Student: How does a nanobody grip a stretch of β-strand, where polar backbone groups lie beside greasy side chains and charged loops?

Tutor: That is the problem posed by this site on a DUF4911 domain-containing protein from Cyanophyceae. Backbone groups need hydrogen-bond partners to replace water, while nonpolar side chains need a close-fitting cover. All structures and binding effects here are modeled, with no experimental test.

Student: I have the sequences, each numbered sequentially along its chain.

Target: MAFWIKLTFDRALYIIDLDRIAAFYQTSTGRVAFSLSDESITIVVNQQKDPDTYRMILNYIEQTTGHRLEE

Starting nanobody: QVQLVESGGGSVQAGGSLRLSCAASGSTDNIDVMGWYRQAPGKQRELVAAISIGGRTDYADFVKGRFTISRDNAKNTVYLQMNSLKPEDTAVYYCKATLLFEYTVEIFIAYWGQGTQVTVSS

A model of the two together, with the target as the first chain:
Amino acid sequence: MAFWIKLTFDRALYIIDLDRIAAFYQTSTGRVAFSLSDESITIVVNQQKDPDTYRMILNYIEQTTGHRLEE
Amino acid sequence: QVQLVESGGGSVQAGGSLRLSCAASGSTDNIDVMGWYRQAPGKQRELVAAISIGGRTDYADFVKGRFTISRDNAKNTVYLQMNSLKPEDTAVYYCKATLLFEYTVEIFIAYWGQGTQVTVSS
């Protein structure tokens, strides 16, 4: 099954297919980032501000790759 | 939407100087960082210099004090003063602006200029 997350920003709902993300970047403990549209748009998810989305991304990475990023 | 227009490129002899300018227009209120990148034929694009709205600068190691980045926030324009130019500096120089929007997540949006050619002959 595809893995989708929902993000609301700039008064719009974005539904993002995690299976289509080319790379996830852990920029620091508690911060993970990914890019859309040829790296024109980068989204940074901060554990402190959005712990649920942060955990969903980390769980997705572990489930699909076996790699567990630090929280 | 942001548009970036570079100017000031051209040909100079080694040891010479050029000043590049990049003016941003459009929806410029959220510009966080502006900077310069360059790409020589057969090489990957690389950072030259960047400057934040607060004035904090970052330079690539190869610059070694020869280039100075500055910005005029009122004009949304960034400048690159290039001194002591070497043939190795020959490349297309691209202006980049990064906008930051802060919601529950942080959104970074990058815009690029078309590039300006800098050619340094020995």

Where do they meet?

Tutor: Along the binder's CDR3 loop. Its Glu106, Phe108 and Ala110 form backbone hydrogen bonds with target Val44, Thr42 and Ser40, like a neighboring strand. Binder Tyr103, Val105 and Ile107 cover a patch including target Phe9, Ile43 and Val45. Each candidate is compared with the parent, the best design so far.

Student: What does I107H do?

Tutor: It is predicted to be deleterious. Binder Ile107 rests against target Phe9 and Ile43, whereas the histidine candidate has no reliable pose. A flat, polar ring probably suits that greasy surface poorly.

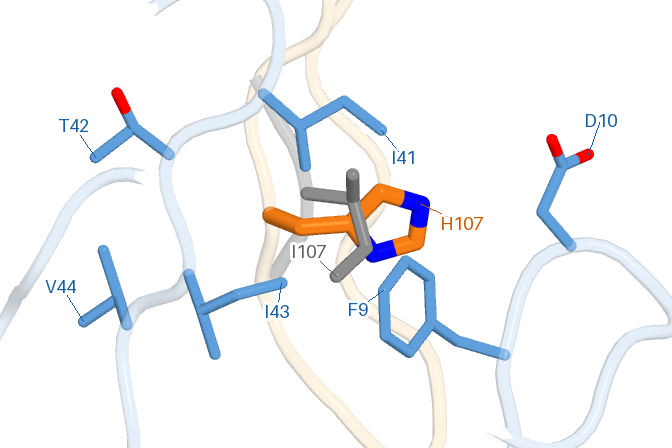
I107H near target Phe9 and Ile43, with the old side chain gray, the new one orange and target residues blue. The close-ups each come from a single predicted structure, whose polar contacts are dashed; the discussion ignores those that don't recur across predictions.

Student: And Y103W/V105T/I107A/F108D?

Tutor: This candidate is far less likely to bind, by the model, and cannot be placed confidently. The original residues cover target Phe9, Asp10, Ile43, Val44 and Val45. Three replacements are smaller or more polar, which may strip away nonpolar contact, but no single mutation can be blamed.

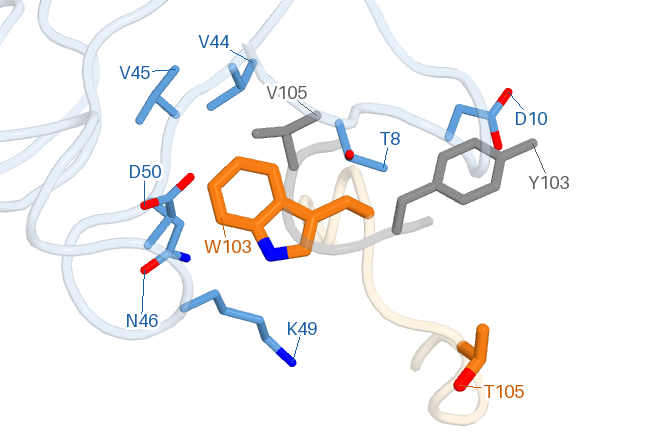
Y103W and V105T near target Asp10, Val45 and Asp50.

Student: What about I107G?

Tutor: The prediction is strongly deleterious, with no dependable pose. Glycine leaves no side chain to cover target Phe9 and Ile43, and its flexibility may also loosen the binder's strand.

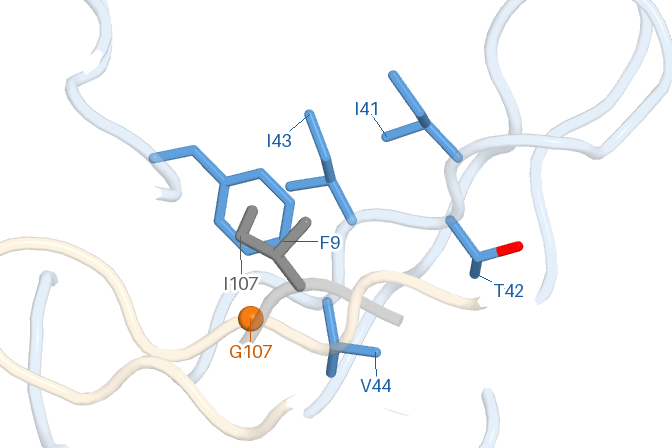
I107G beside target Phe9 and Ile43.

Student: How does I109L fare?

Tutor: It is predicted to be neutral. Binder Ile109 only grazes target Ser40 and Ile41. Leucine settles against Phe9 and Ile41, and binder Phe108 gains contact with target Thr42, yet the added packing brings no evident advantage. The parent stays.

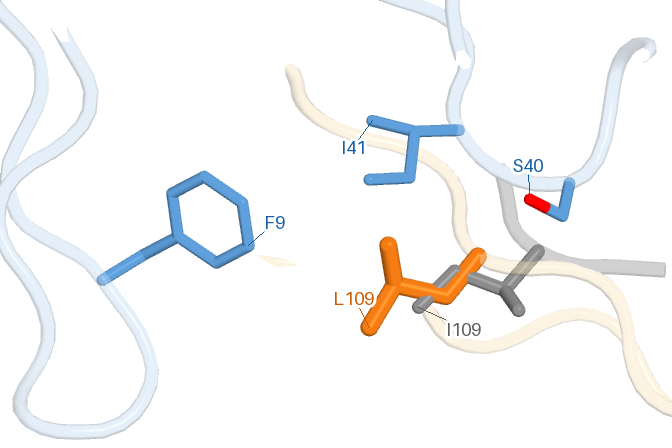
I109L with target Phe9, Ser40 and Ile41.

Student: And F108V?

Tutor: Predicted binding is about the same. Valine keeps the backbone bond to target Thr42 but gives up the ring's contact with Val44, which binder Glu106 now leans on. Binder Tyr103 also loses its hydrogen bond to the backbone of target Asp10. The ring at 108 seems dispensable, perhaps because valine suits a strand well.

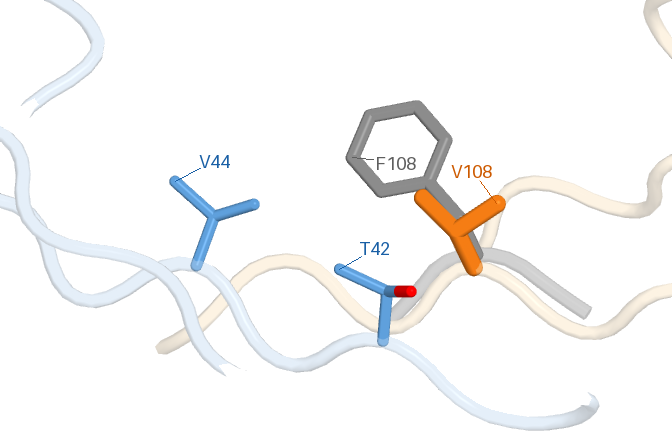
F108V opposite target Thr42 and Val44.

Student: What happens with A110D?

Tutor: It is predicted to be beneficial, and this candidate becomes the parent. Aspartate makes the same backbone bond to target Ser40 as alanine does, so the contacts leave the gain unexplained.

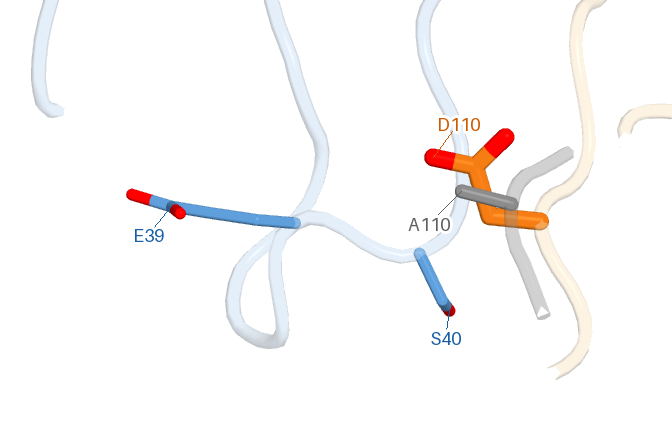
A110D near target Glu39 and Ser40.

Student: On that parent, what about T104N/V105Y/E106Y/I107Q?

Tutor: Binding becomes much less likely, by the model, and no credible pose emerges. In the parent, binder Thr104 touches target Asp50, Val105 and Ile107 cover the nonpolar patch, and Glu106 forms a salt bridge with target Arg31. Removing that charge and making 107 polar could both hurt, though the effects cannot be separated.

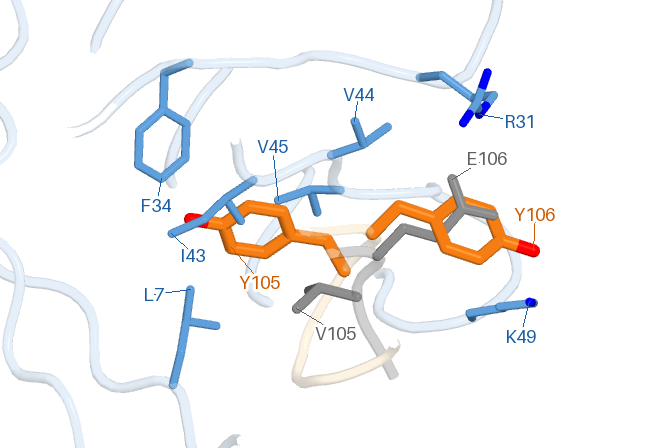
E106Y and V105Y laid onto the parent's pose, near target Arg31, Ile43 and Val45.

Student: And F108Y?

Tutor: That is neutral in the prediction. Tyrosine keeps both the backbone bond to target Thr42 and the packing against Val44, and its hydroxyl finds no evident partner. The parent is unchanged.

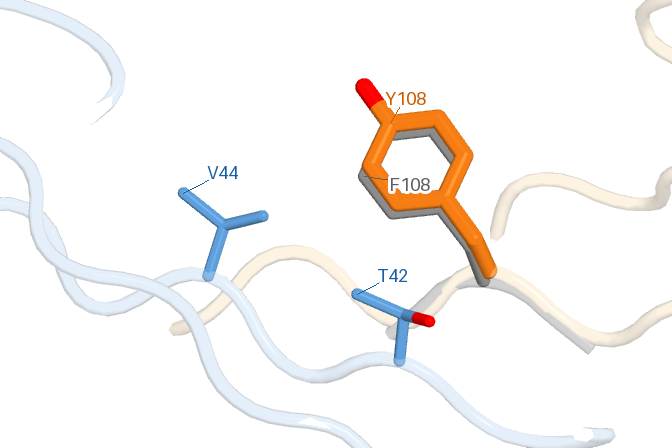
F108Y beside target Thr42 and Val44.

Student: What of Y103L/T104V/E106I/D110P?

Tutor: The set is predicted to be highly deleterious, leaving the pose uncertain. Isoleucine cannot make the salt bridge to target Arg31, and leucine lacks the hydroxyl and ring that binder Tyr103 presents to target Asp10 and Phe9. Proline has no backbone NH, so it may disturb pairing with target Ser40. Any of these could contribute.

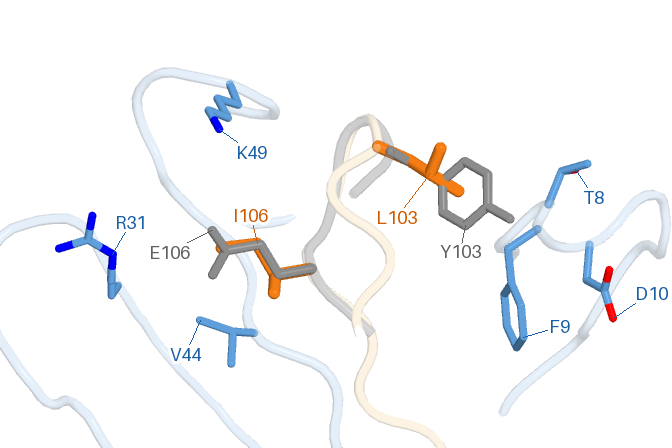
E106I and Y103L near target Phe9, Asp10 and Arg31.

Student: Does E106D change anything?

Tutor: The expected effect is neutral, so it is not carried forward. The shorter acid keeps the backbone bond to target Val44 and trades the salt bridge with Arg31 for one with Lys49. Binder Phe101 also moves against target Asp10. Apparently either positive neighbor can serve an acid here.

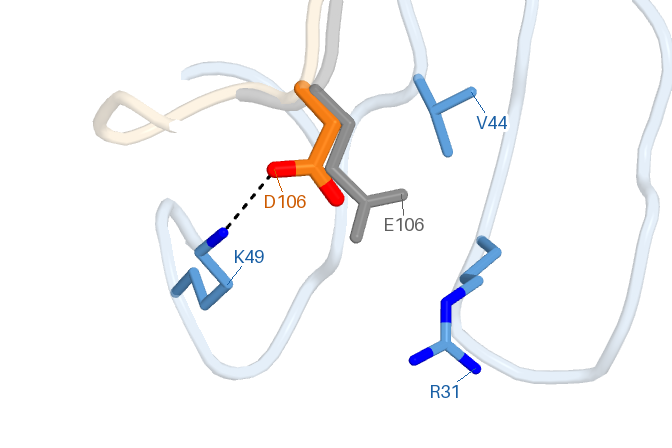
E106D with target Arg31, Val44 and Lys49.

Student: And F101I/E106L/I109R/D110E?

Tutor: By the model, it is far less likely to bind, and its placement is unreliable. Binder Phe101 only brushes target Asp10 in the parent, while Ile109 lies against target Ile41 and Asp110 pairs with Ser40. Leucine at 106 removes the salt bridge, a plausible cost, but the other mutations obscure its share.

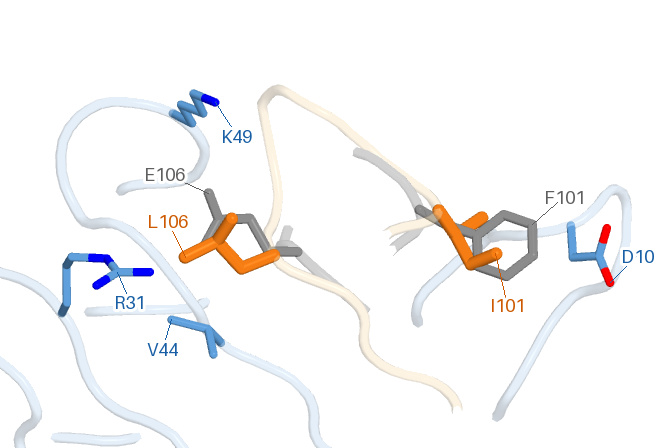
E106L and F101I laid onto the parent's pose, near target Asp10, Arg31 and Lys49.

Student: How about F101W/I107A/I109Q/D110H?

Tutor: It is predicted to be deleterious. Binder Trp101 packs against target Phe9 and Asp10, and His110 adds a hydrogen bond to target Thr42. However, binder Ala107 touches Phe9 without reaching Ile43, and Gln109 only skims target Ile41. The new contacts may fail to repay the lost nonpolar packing or the loss of binder Asp110.

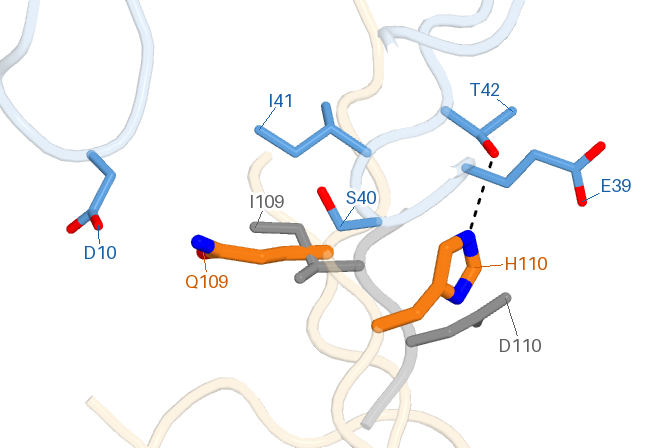
D110H and I109Q near target Ser40, Ile41 and Thr42.

Student: And F101N/T104Y/I109D/D110L?

Tutor: A large deleterious effect is predicted, with no trustworthy pose. The candidate puts a charge where binder Ile109 meets target Ile41, puts a bulky ring where Thr104 meets target Asp50, and gives up the aspartate at 110. Which matters most is unresolved.

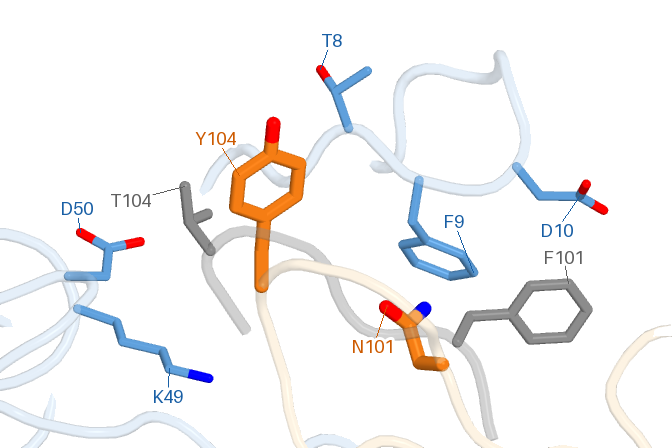
T104Y and F101N laid onto the parent's pose, near target Asp10, Lys49 and Asp50.

Student: What does D29S/V105Y/F108Y/I109R do?

Tutor: It is much more likely to bind, by the model, and becomes the parent. Binder Val105 covers only target Ile43 and Val45. Tyrosine also reaches Leu7, Phe9 and Asp50, and hydrogen-bonds to Asp50, a good chemical match for a greasy patch with an acidic rim. Binder Arg109 still packs on target Ile41, Tyr108 keeps its predecessor's contacts, and position 29 in CDR1 makes no lasting contact before or after.

Tyr105 is a plausible contributor, but the gain belongs to the set. V105Y and I109R each appear in a poorly rated candidate above, so their companions evidently matter.

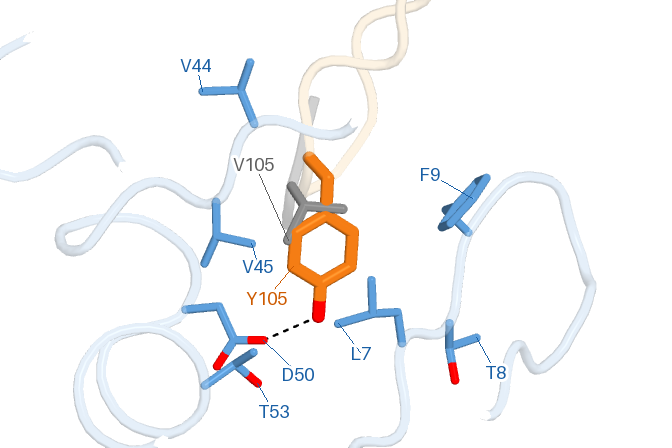
V105Y among target Leu7, Phe9, Val45 and Asp50.

Student: From there, what about Y105W?

Tutor: The model expects it to be deleterious. Tryptophan keeps a hydrogen bond to target Asp50 and reaches Ile5 and Thr53, but leaves Phe9. Binder Ile107 also shifts from target Ile43 toward Leu7. The larger ring may disturb the packing around it.

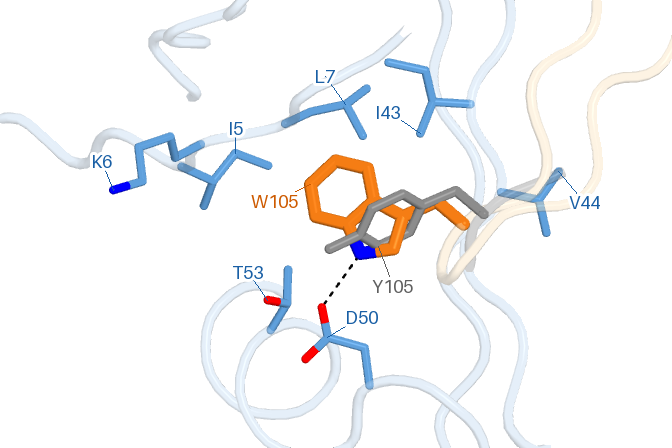
Y105W among target Ile5, Leu7, Asp50 and Thr53.

Student: And Y103V/E106V/I107L/D110G?

Tutor: This one is predicted to be severely deleterious, and no pose is convincing. The valines cannot reproduce binder Tyr103's hydrogen bond to target Asp10 or Glu106's salt bridge to Arg31. Leucine reshapes the contact with target Phe9 and Ile43, and glycine may slacken the pairing with Ser40. Their separate costs are unknown.

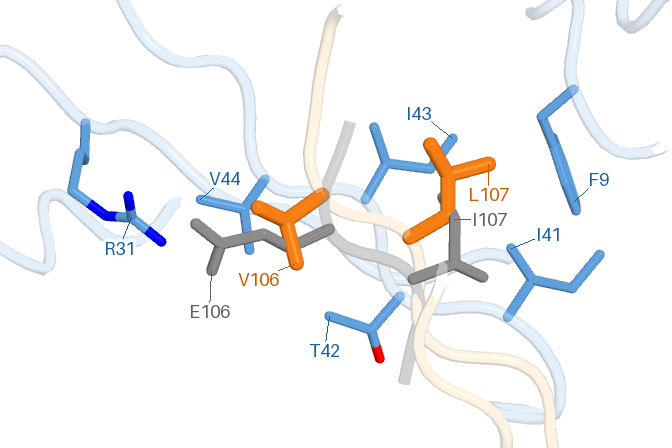
E106V and I107L near target Phe9, Arg31 and Ile43.

Student: What happens with I107T?

Tutor: Modeled binding becomes far less likely. Threonine still touches target Phe9 but loses Ile43, and a new salt bridge between binder Arg109 and target Asp10 does not make up for it. Threonine branches like isoleucine, so the missing nonpolar bulk and the added hydroxyl are the likely problems.

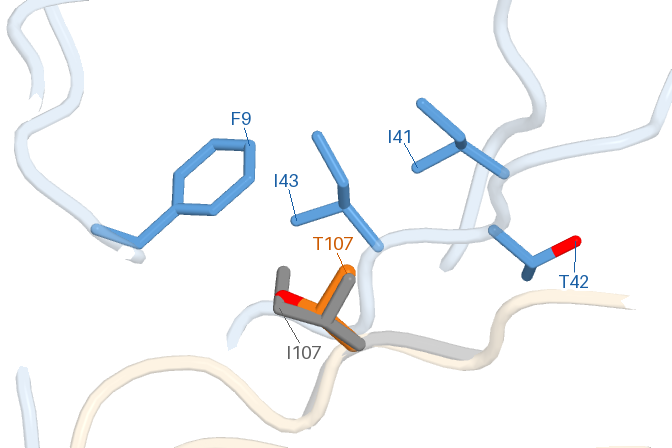
I107T beside target Phe9 and Ile43.

Student: And Y105S?

Tutor: It is predicted to be deleterious. Serine makes only glancing contact with target Leu7, Ile43, Val44 and Val45, and loses the hydrogen bond to Asp50, although binder Arg109 again pairs with target Asp10. A hydroxyl seems insufficient without the ring that covers the patch and carries it to the acid.

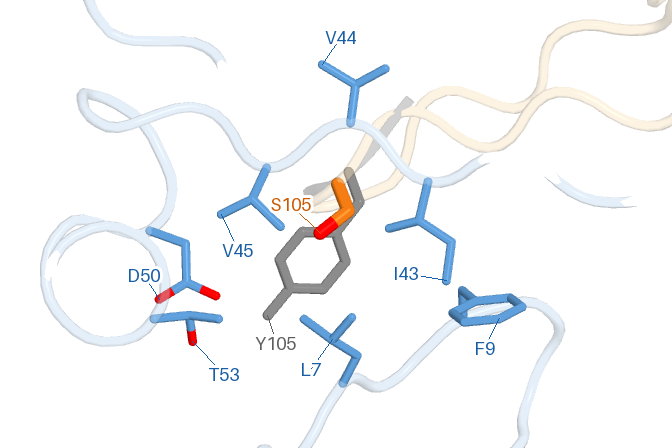
Y105S near target Leu7, Ile43, Val45 and Asp50.

Student: Which design comes out best overall?

Tutor: The one carrying D29S/V105Y/F108Y/I109R/A110D. It is predicted to be far more likely to bind than the start, with moderate confidence in its interface.

Final nanobody: QVQLVESGGGSVQAGGSLRLSCAASGSTSNIDVMGWYRQAPGKQRELVAAISIGGRTDYADFVKGRFTISRDNAKNTVYLQMNSLKPEDTAVYYCKATLLFEYTYEIYRDYWGQGTQVTVSS

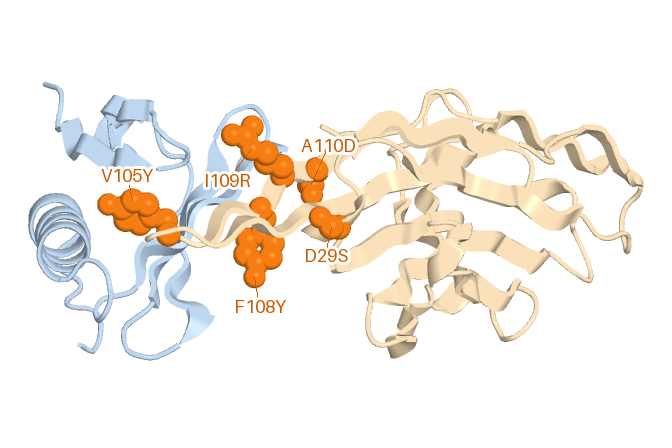
The final complex, with the target pale blue, the binder pale orange and side chains that differ from the start as orange spheres.

Student: So what does this target want from a binder?

Tutor: The predictions favor a CDR3 strand whose positions 106, 108 and 110 pair with the backbone of target Val44, Thr42 and Ser40. They favor isoleucine at binder 107, covering target Phe9 and Ile43, and tyrosine over tryptophan or serine at 105, spanning the nonpolar patch to target Asp50.

At binder 106, either acid finds a partner in target Arg31 or Lys49, and aspartate is preferred to alanine at 110 for unclear reasons. Binder Tyr103 contacts target Phe9 and Asp10, though no mutation isolates its value. Positions 108 and 109 are more tolerant.

The predictions argue against small or polar residues at 107 and, less certainly, against removing the charge at 106. Extra contacts alone do not assure better predicted binding, especially when the nonpolar patch loses its cover.